# Side-chain swaps in a minibinder against a lysophospholipase-like protein

Our target is a lysophospholipase-like protein from Bacillota.

Here is its sequence: MNNIDIIFLHGSMHGAWCWNNFVNYLNVKGHRTFAIDFKWENSKEIEIKDYIDILDSTVKKCNNKVVLVAHSMGSLVALNYAKFNSNKVYKIILISPLPIKNVLTSMMFIGIKMLTKSRENLFFSENRVDNKEYYINKLRKDPIKAQIQVLKGFKTNKSITNIPSLVLTSWNDNCVPVKFSIRTGKKLKSKIIVLNDICHDMMLDNDWEIVAKEIYDFLMTN

And here is the starting minibinder: DEDEDGDRYQINPRGPPIPLSELRRLYNEIDTPSDSVKEFARLFEGLSDDQEEEFIEAYQDGKFKPDDPDEALEALLEFMRELL

In silico complex, binder last:
Amino acid sequence: MNNIDIIFLHGSMHGAWCWNNFVNYLNVKGHRTFAIDFKWENSKEIEIKDYIDILDSTVKKCNNKVVLVAHSMGSLVALNYAKFNSNKVYKIILISPLPIKNVLTSMMFIGIKMLTKSRENLFFSENRVDNKEYYINKLRKDPIKAQIQVLKGFKTNKSITNIPSLVLTSWNDNCVPVKFSIRTGKKLKSKIIVLNDICHDMMLDNDWEIVAKEIYDFLMTN
Amino acid sequence: DEDEDGDRYQINPRGPPIPLSELRRLYNEIDTPSDSVKEFARLFEGLSDDQEEEFIEAYQDGKFKPDDPDEALEALLEFMRELL
């Protein structure tokens, strides 16, 4: 009986609400889950350190090494935490992670897509997510200082590359091009799985079970 | 830790298989930015902390509503030039 503590970290504009499918899937498999909701009453002074502090407080509720499952911007929170807390992290799963090299120019490209395309197209692609309006109405702005800090990137080291990690990315991701997530995985020495049709919001995709299965299989691999 | 060890990754798609040579080709094409994209980086890196916050706030508030990517990039460049 390997009951794993799994912490979910949502990305930009999202919240804990996006994880319900994966939470239910993994709970049925006997794992304990924590879906963090990064919600701020006064966002003006919020920095990435504040995200890391919430993650650390959640890890402290766990008796064993944890698994971090992070989406998009949440990947940088997970990586920054794990870099200095590798003894507390068993495995890392990154879903459509942001670039960690050539970050400013890569993020400018993503930012242009955010300006010129609808949120539905960016996050859900076409015909991949039911009930789109419900989810769009839940999106919220990110803290400005934290968003600026994301643009400054992440420098990997041996502590990070020694933690087993999985990158899940998709050709059909209209927000983070597959090539950016592949490069992130290569820099982290991750296992990389490239999906064909699944949208940016893999946890909300109608085929989310395929993704949950890949996560589960990675957790069970020694 | 800017030195890379080597290419150690596995590709396991759930759909039709994608040859590793195709993925390597796409990897090698990552981030060949145009002159305008390079100018964006130069201008943004030249902003003060207060100017960075003003730029990101304007971006988040939806003050840039272009119809296509080239217009979006030019609007962002012009805004930063005016800040500087």

Every structure and outcome we discuss is computed rather than measured, so take each effect on binding as a prediction.

## I18F/E29K

The I18F/E29K mutant compromises predicted affinity relative to the starting design. In that design, the binder's loop residue I18 rests against target W171, while its E29 only grazes target K179. The mutant has no reliable pose, so we can only infer a cause: phenylalanine may crowd the tryptophan, or the new lysine may repel K179. The start remains the parent, our best design so far.

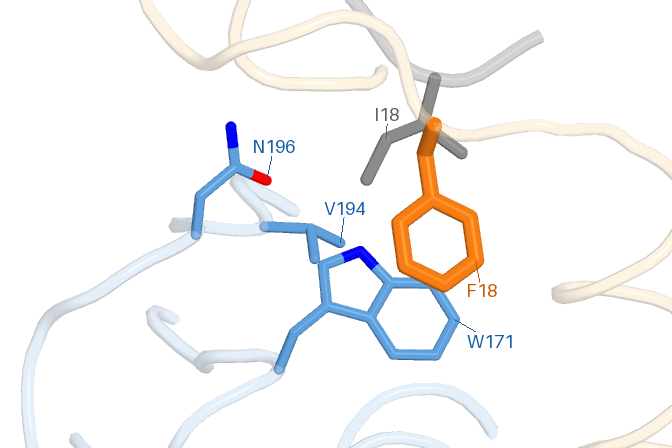
I18F, laid onto the parent's pose near target W171, V194 and N196, with the old side chain gray, the new one orange and target residues blue. Dashes in these pictures mark polar contacts in a single prediction; a bond that most other predictions lack is treated as absent in the text.

## Q60L

The Q60L mutant is predicted to bind less strongly than the parent. Q60, in the binder's third helix, hydrogen-bonds to target Q147 and the backbone of target D142, and its own backbone bonds to target K141. Leucine is similar in size, but its side chain cannot form hydrogen bonds. That plausibly explains the loss, though the mutant's placement is uncertain. We keep glutamine.

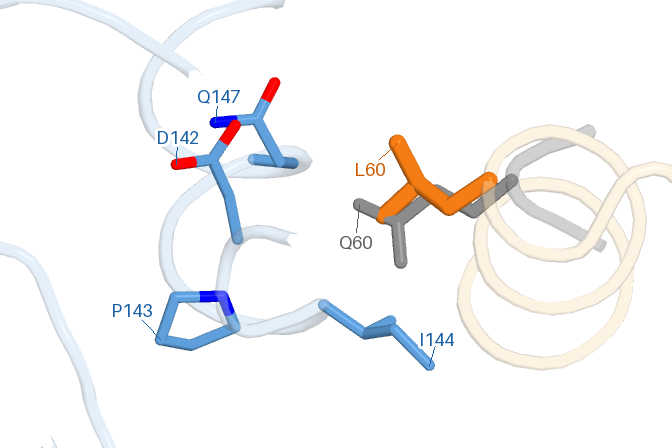
Q60L beside target D142, P143, I144 and Q147.

## D31E/Q60L

With D31E/Q60L on the binder, computed binding is down against the parent. The binder's loop residue D31 forms a salt bridge with target R183, and glutamate carries that charge farther out. We have no trustworthy pose to inspect, but Q60L is unfavorable alone, and D31E evidently fails to rescue it. Neither swap stays.

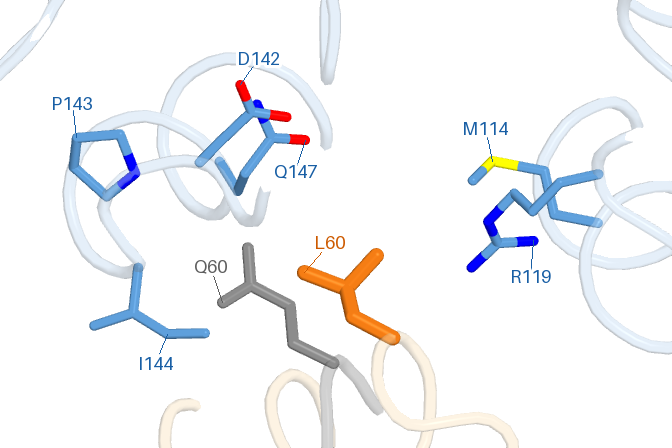
Q60L in the double mutant, with target residues including D142, I144 and Q147.

## D1T

Next we evaluate D1T, which probably hurts predicted binding. The binder's first residue only brushes target T156, and the mutant cannot be placed with confidence. Threonine removes a negative charge, but so faint a contact offers no real explanation. The parent stands.

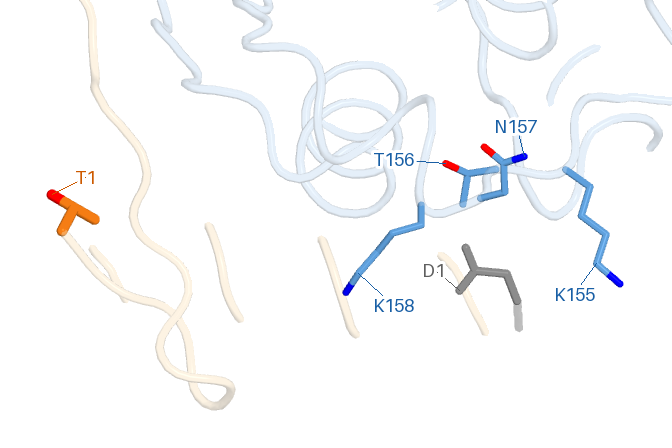
D1T, laid onto the parent's pose near target K155, T156, N157 and K158.

## D31E/E45R

The D31E/E45R swaps leave predicted affinity about where it is. At binder position 31, the salt bridge moves from target R183 to K179, and the binder's Y27 and I30 lose touch with R183. In the second helix, R45 lies against target L104, as E45 does. Perhaps one salt bridge substitutes for the other, although opposing effects could also cancel. We stay with the parent.

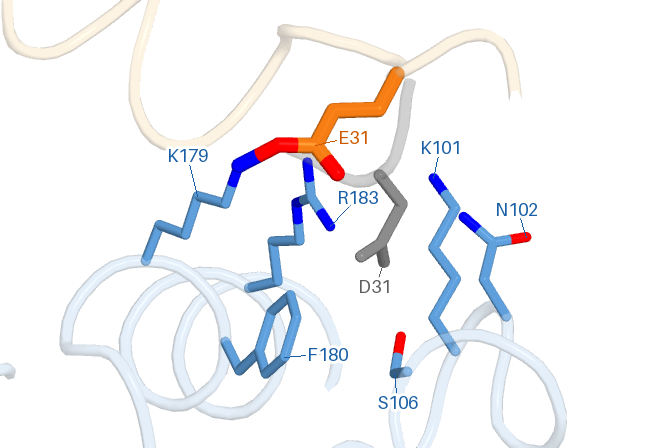
D31E among target residues including N102, K179 and R183.

## I11M/E53D

The I11M/E53D mutant is expected to bind more weakly. In the parent, I11 on the binder's strand meets target V194, and E53 in the third helix leans on target I144 and K145. Methionine gives up the branched shape that suits strands, while aspartate has less reach than glutamate. Either could matter, but the swaps come together and yield no dependable pose. We drop both.

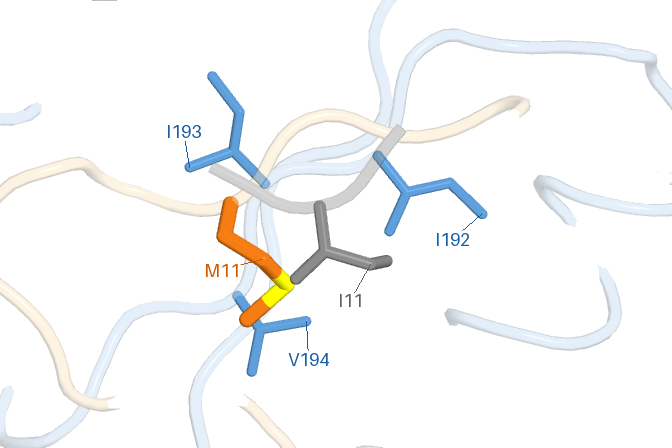
I11M, laid onto the parent's pose beside target I192, I193 and V194.

## P16S/Q60H

Put P16S/Q60H on the binder, and modelled binding falls below the parent's. The binder's P16 sits in a loop against target N196, and serine may loosen that loop. Histidine at 60 can form hydrogen bonds, but its ring may not reach target D142 and Q147 as glutamine does. With no settled pose, both ideas remain conjecture, and the parent is unchanged.

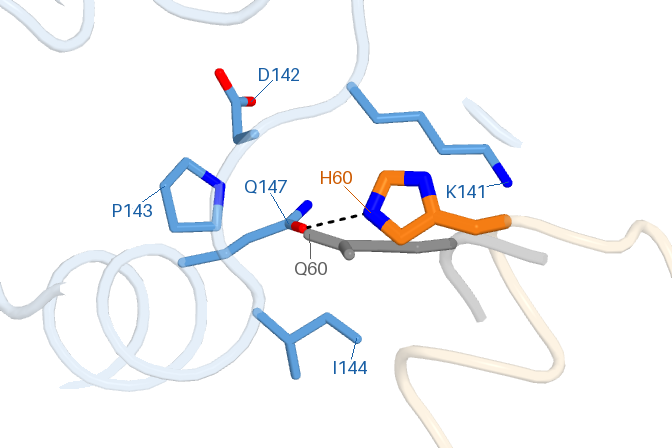
Q60H with target K141, D142, P143, I144 and Q147.

## E45R/P66S

Now we evaluate E45R/P66S, which greatly helps predicted binding. Binder position 45 stays against target L104. In the binder's loop, P66 only skims target L115 and T116, whereas S66 makes a backbone-to-backbone hydrogen bond with L115. Nearby, binder P69 settles onto T116, while binder N12 and A72 lose their contacts with target I193 and I112, respectively.

Why might this help? Proline restricts the backbone and has no amide hydrogen to donate, and serine lifts both limits. That is an appealing explanation, but we have not seen P66S alone, so the gain belongs to the pair. This mutant becomes the parent.

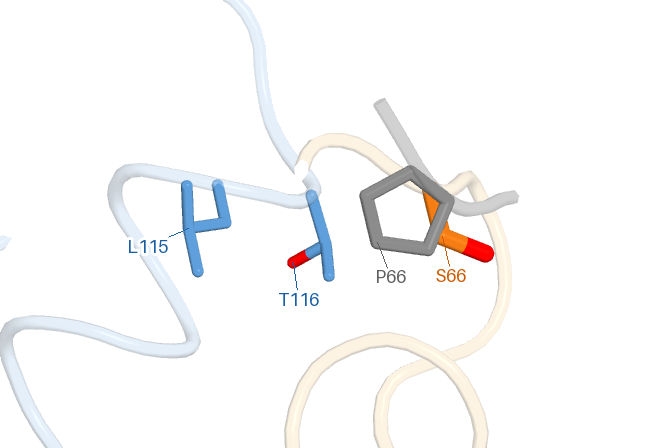
P66S beside target L115 and T116.

## V37A/I56M

The V37A/I56M swaps boost predicted affinity over the new parent. In the binder's second helix, alanine retains valine's partners, target T105 and M108. In the third, methionine retains isoleucine's, target I144, Q147 and I148. Binder L76 also loses contact with target L115, so the contacts do not explain the gain. Both new residues favor helices more than their beta-branched predecessors, which may help them fit. We carry both forward.

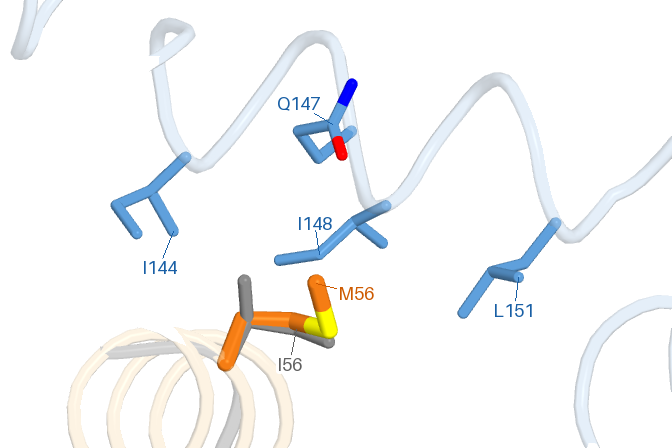
I56M with target I144, Q147, I148 and L151.

## R8I

The R8I mutant is predicted to bind more strongly. On the binder's strand, R8 has no stable partner, but isoleucine nestles against target I182, I192 and V194. Its neighbors join in: binder D7 and Y9 now touch target K191, and D7 forms a backbone hydrogen bond with the backbone of I192. Farther away, binder L76 lets go of target I112.

Here we can credit a single swap. The likely reason is that isoleucine both favors a strand and covers a hydrophobic patch poorly suited to arginine's charge. R8I joins the parent.

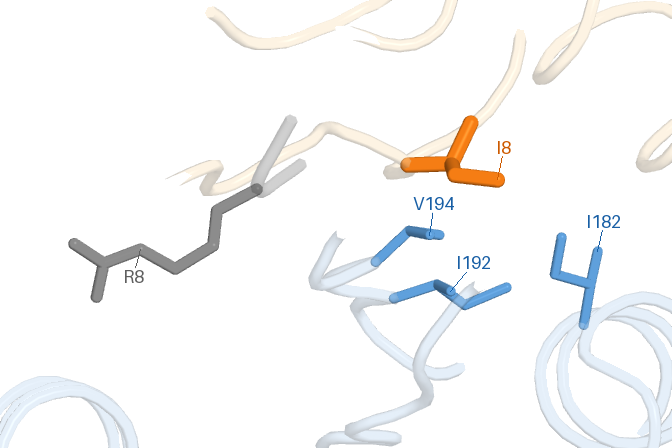
R8I near target I182, I192 and V194, with the old binder laid onto the new pose.

## D31Y

With D31Y on the binder, computed binding is flat against the parent. Aspartate hydrogen-bonds to target N102 and forms a salt bridge with target R183. Tyrosine still touches both, but trades those bonds for packing and hydrogen bonding with target T105. Binder K65 also comes close to the like-charged target R119. The gains and losses seem to balance, and we keep D31.

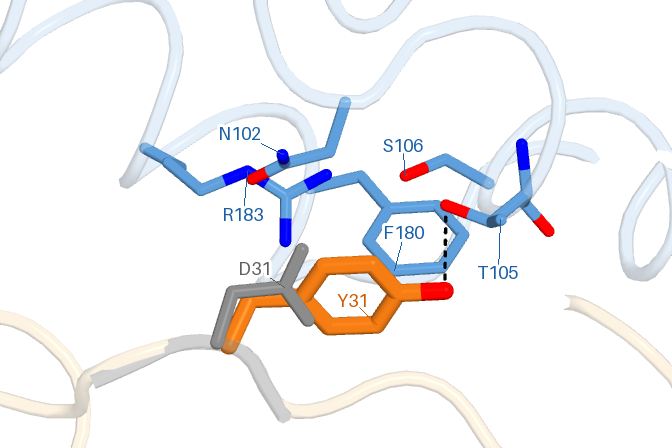
D31Y among target N102, T105, S106, F180 and R183.

## R45D

We then evaluate R45D, which neither helps nor hurts predicted binding appreciably. The binder's arginine lies along target L104, which the shorter aspartate hardly reaches. So we reverse the charge and give up most of that contact at little cost, suggesting that position 45 contributes little here. R45 stays.

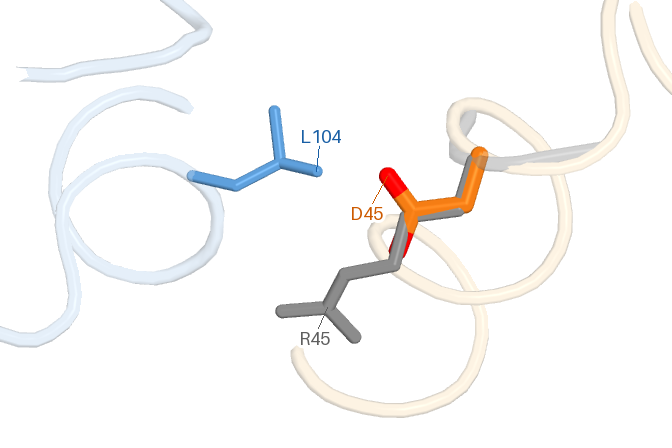
R45D beside target L104.

## D7R

The D7R swap leaves modelled affinity essentially unchanged. This binder loop residue shifts from touching target K191 to touching target K189 and hydrogen-bonding to its backbone. Notice what persists: the backbone pairing with target I192. That bond needs no particular side chain, which may explain the tolerance. We retain D7.

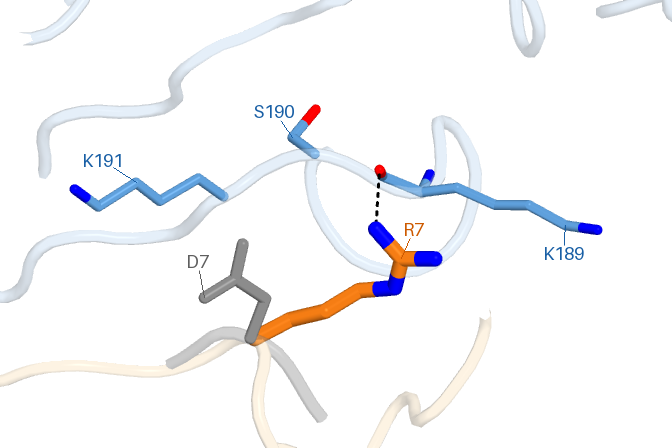
D7R with target K189, S190 and K191.

## Y59V

The Y59V mutant is expected to bind about as strongly as the parent. From the binder's third helix, Y59 covers target G111 and L115 and hydrogen-bonds to the G111 backbone, while valine scarcely reaches L115. Binder L76 takes up contact with L115 as binder A72 loses it, and binder K65 approaches target R119. Repacking may compensate, but the contacts do not fully explain why so much can go. The parent keeps tyrosine.

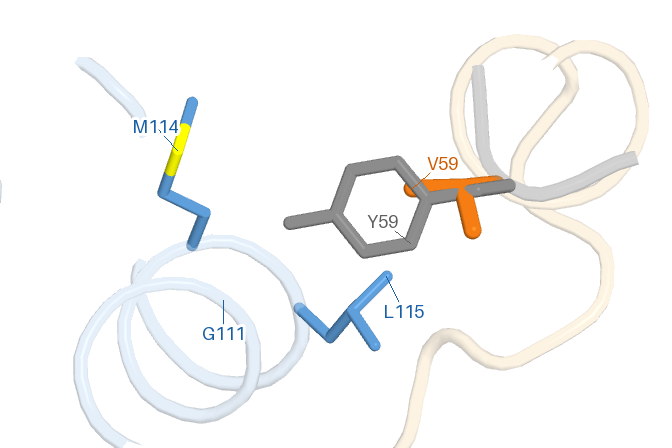
Y59V near target G111, M114 and L115.

## D7E/N28Y

With D7E/N28Y, predicted binding is level with the parent's. Binder E7 loses the packing against target K191 but preserves the backbone bond to target I192. In the binder's first helix, position 28 only grazes target K186 with either side chain. A salt bridge appears between binder E29 and target R183, without an evident net benefit. Neither swap is kept.

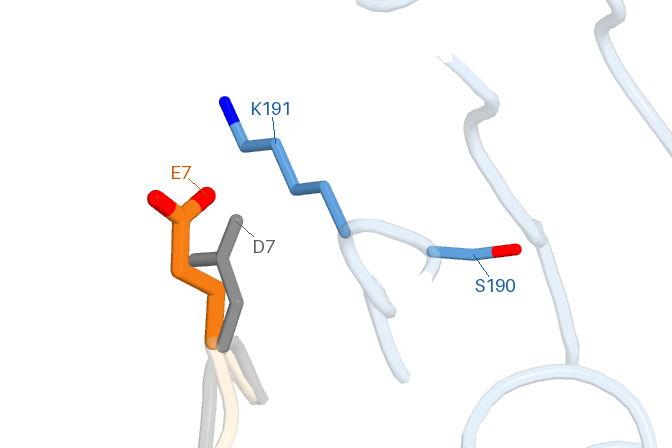
D7E beside target S190 and K191.

## R8I/V37A/E45R/I56M/P66S

Our best design overall carries R8I/V37A/E45R/I56M/P66S. It is predicted to bind far better than the start, and its interface is modelled with confidence.

Here is its sequence: DEDEDGDIYQINPRGPPIPLSELRRLYNEIDTPSDSAKEFARLFRGLSDDQEEEFMEAYQDGKFKSDDPDEALEALLEFMRELL

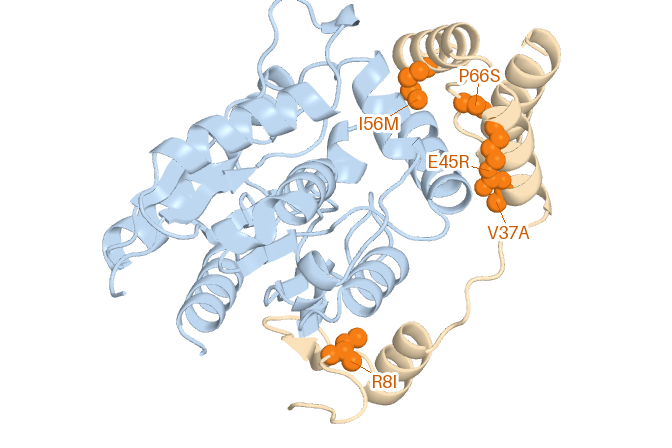
The whole final complex, with the target pale blue, the binder pale orange and side chains that differ from the start as orange spheres.

So what does this target want? The predictions favor a binder strand that pairs with the backbone of target I192 and V194 and carries branched hydrophobic side chains at 8 and 11. Next to it, binder I18, L23 and L26 gather around target W171.

Against the target's helices, they favor nonpolar packing: binder A37, F40 and F44 across target L104, T105 and M108, and binder M56 against target I144 and I148. They also favor glutamine at 60, bonding to target D142 and Q147, and a loop whose backbone at S66 can bond to target L115. Remember that A37, M56 and S66 are supported only by paired swaps.

Binder positions 7, 31, 45 and 59 tolerate the single swaps we have seen, so an added or lost contact need not change predicted affinity. What the predictions disfavor is leucine at 60, the pairs I18F/E29K, I11M/E53D and P16S/Q60H, probably threonine at 1, and arginine at 8, where the target offers a hydrophobic patch.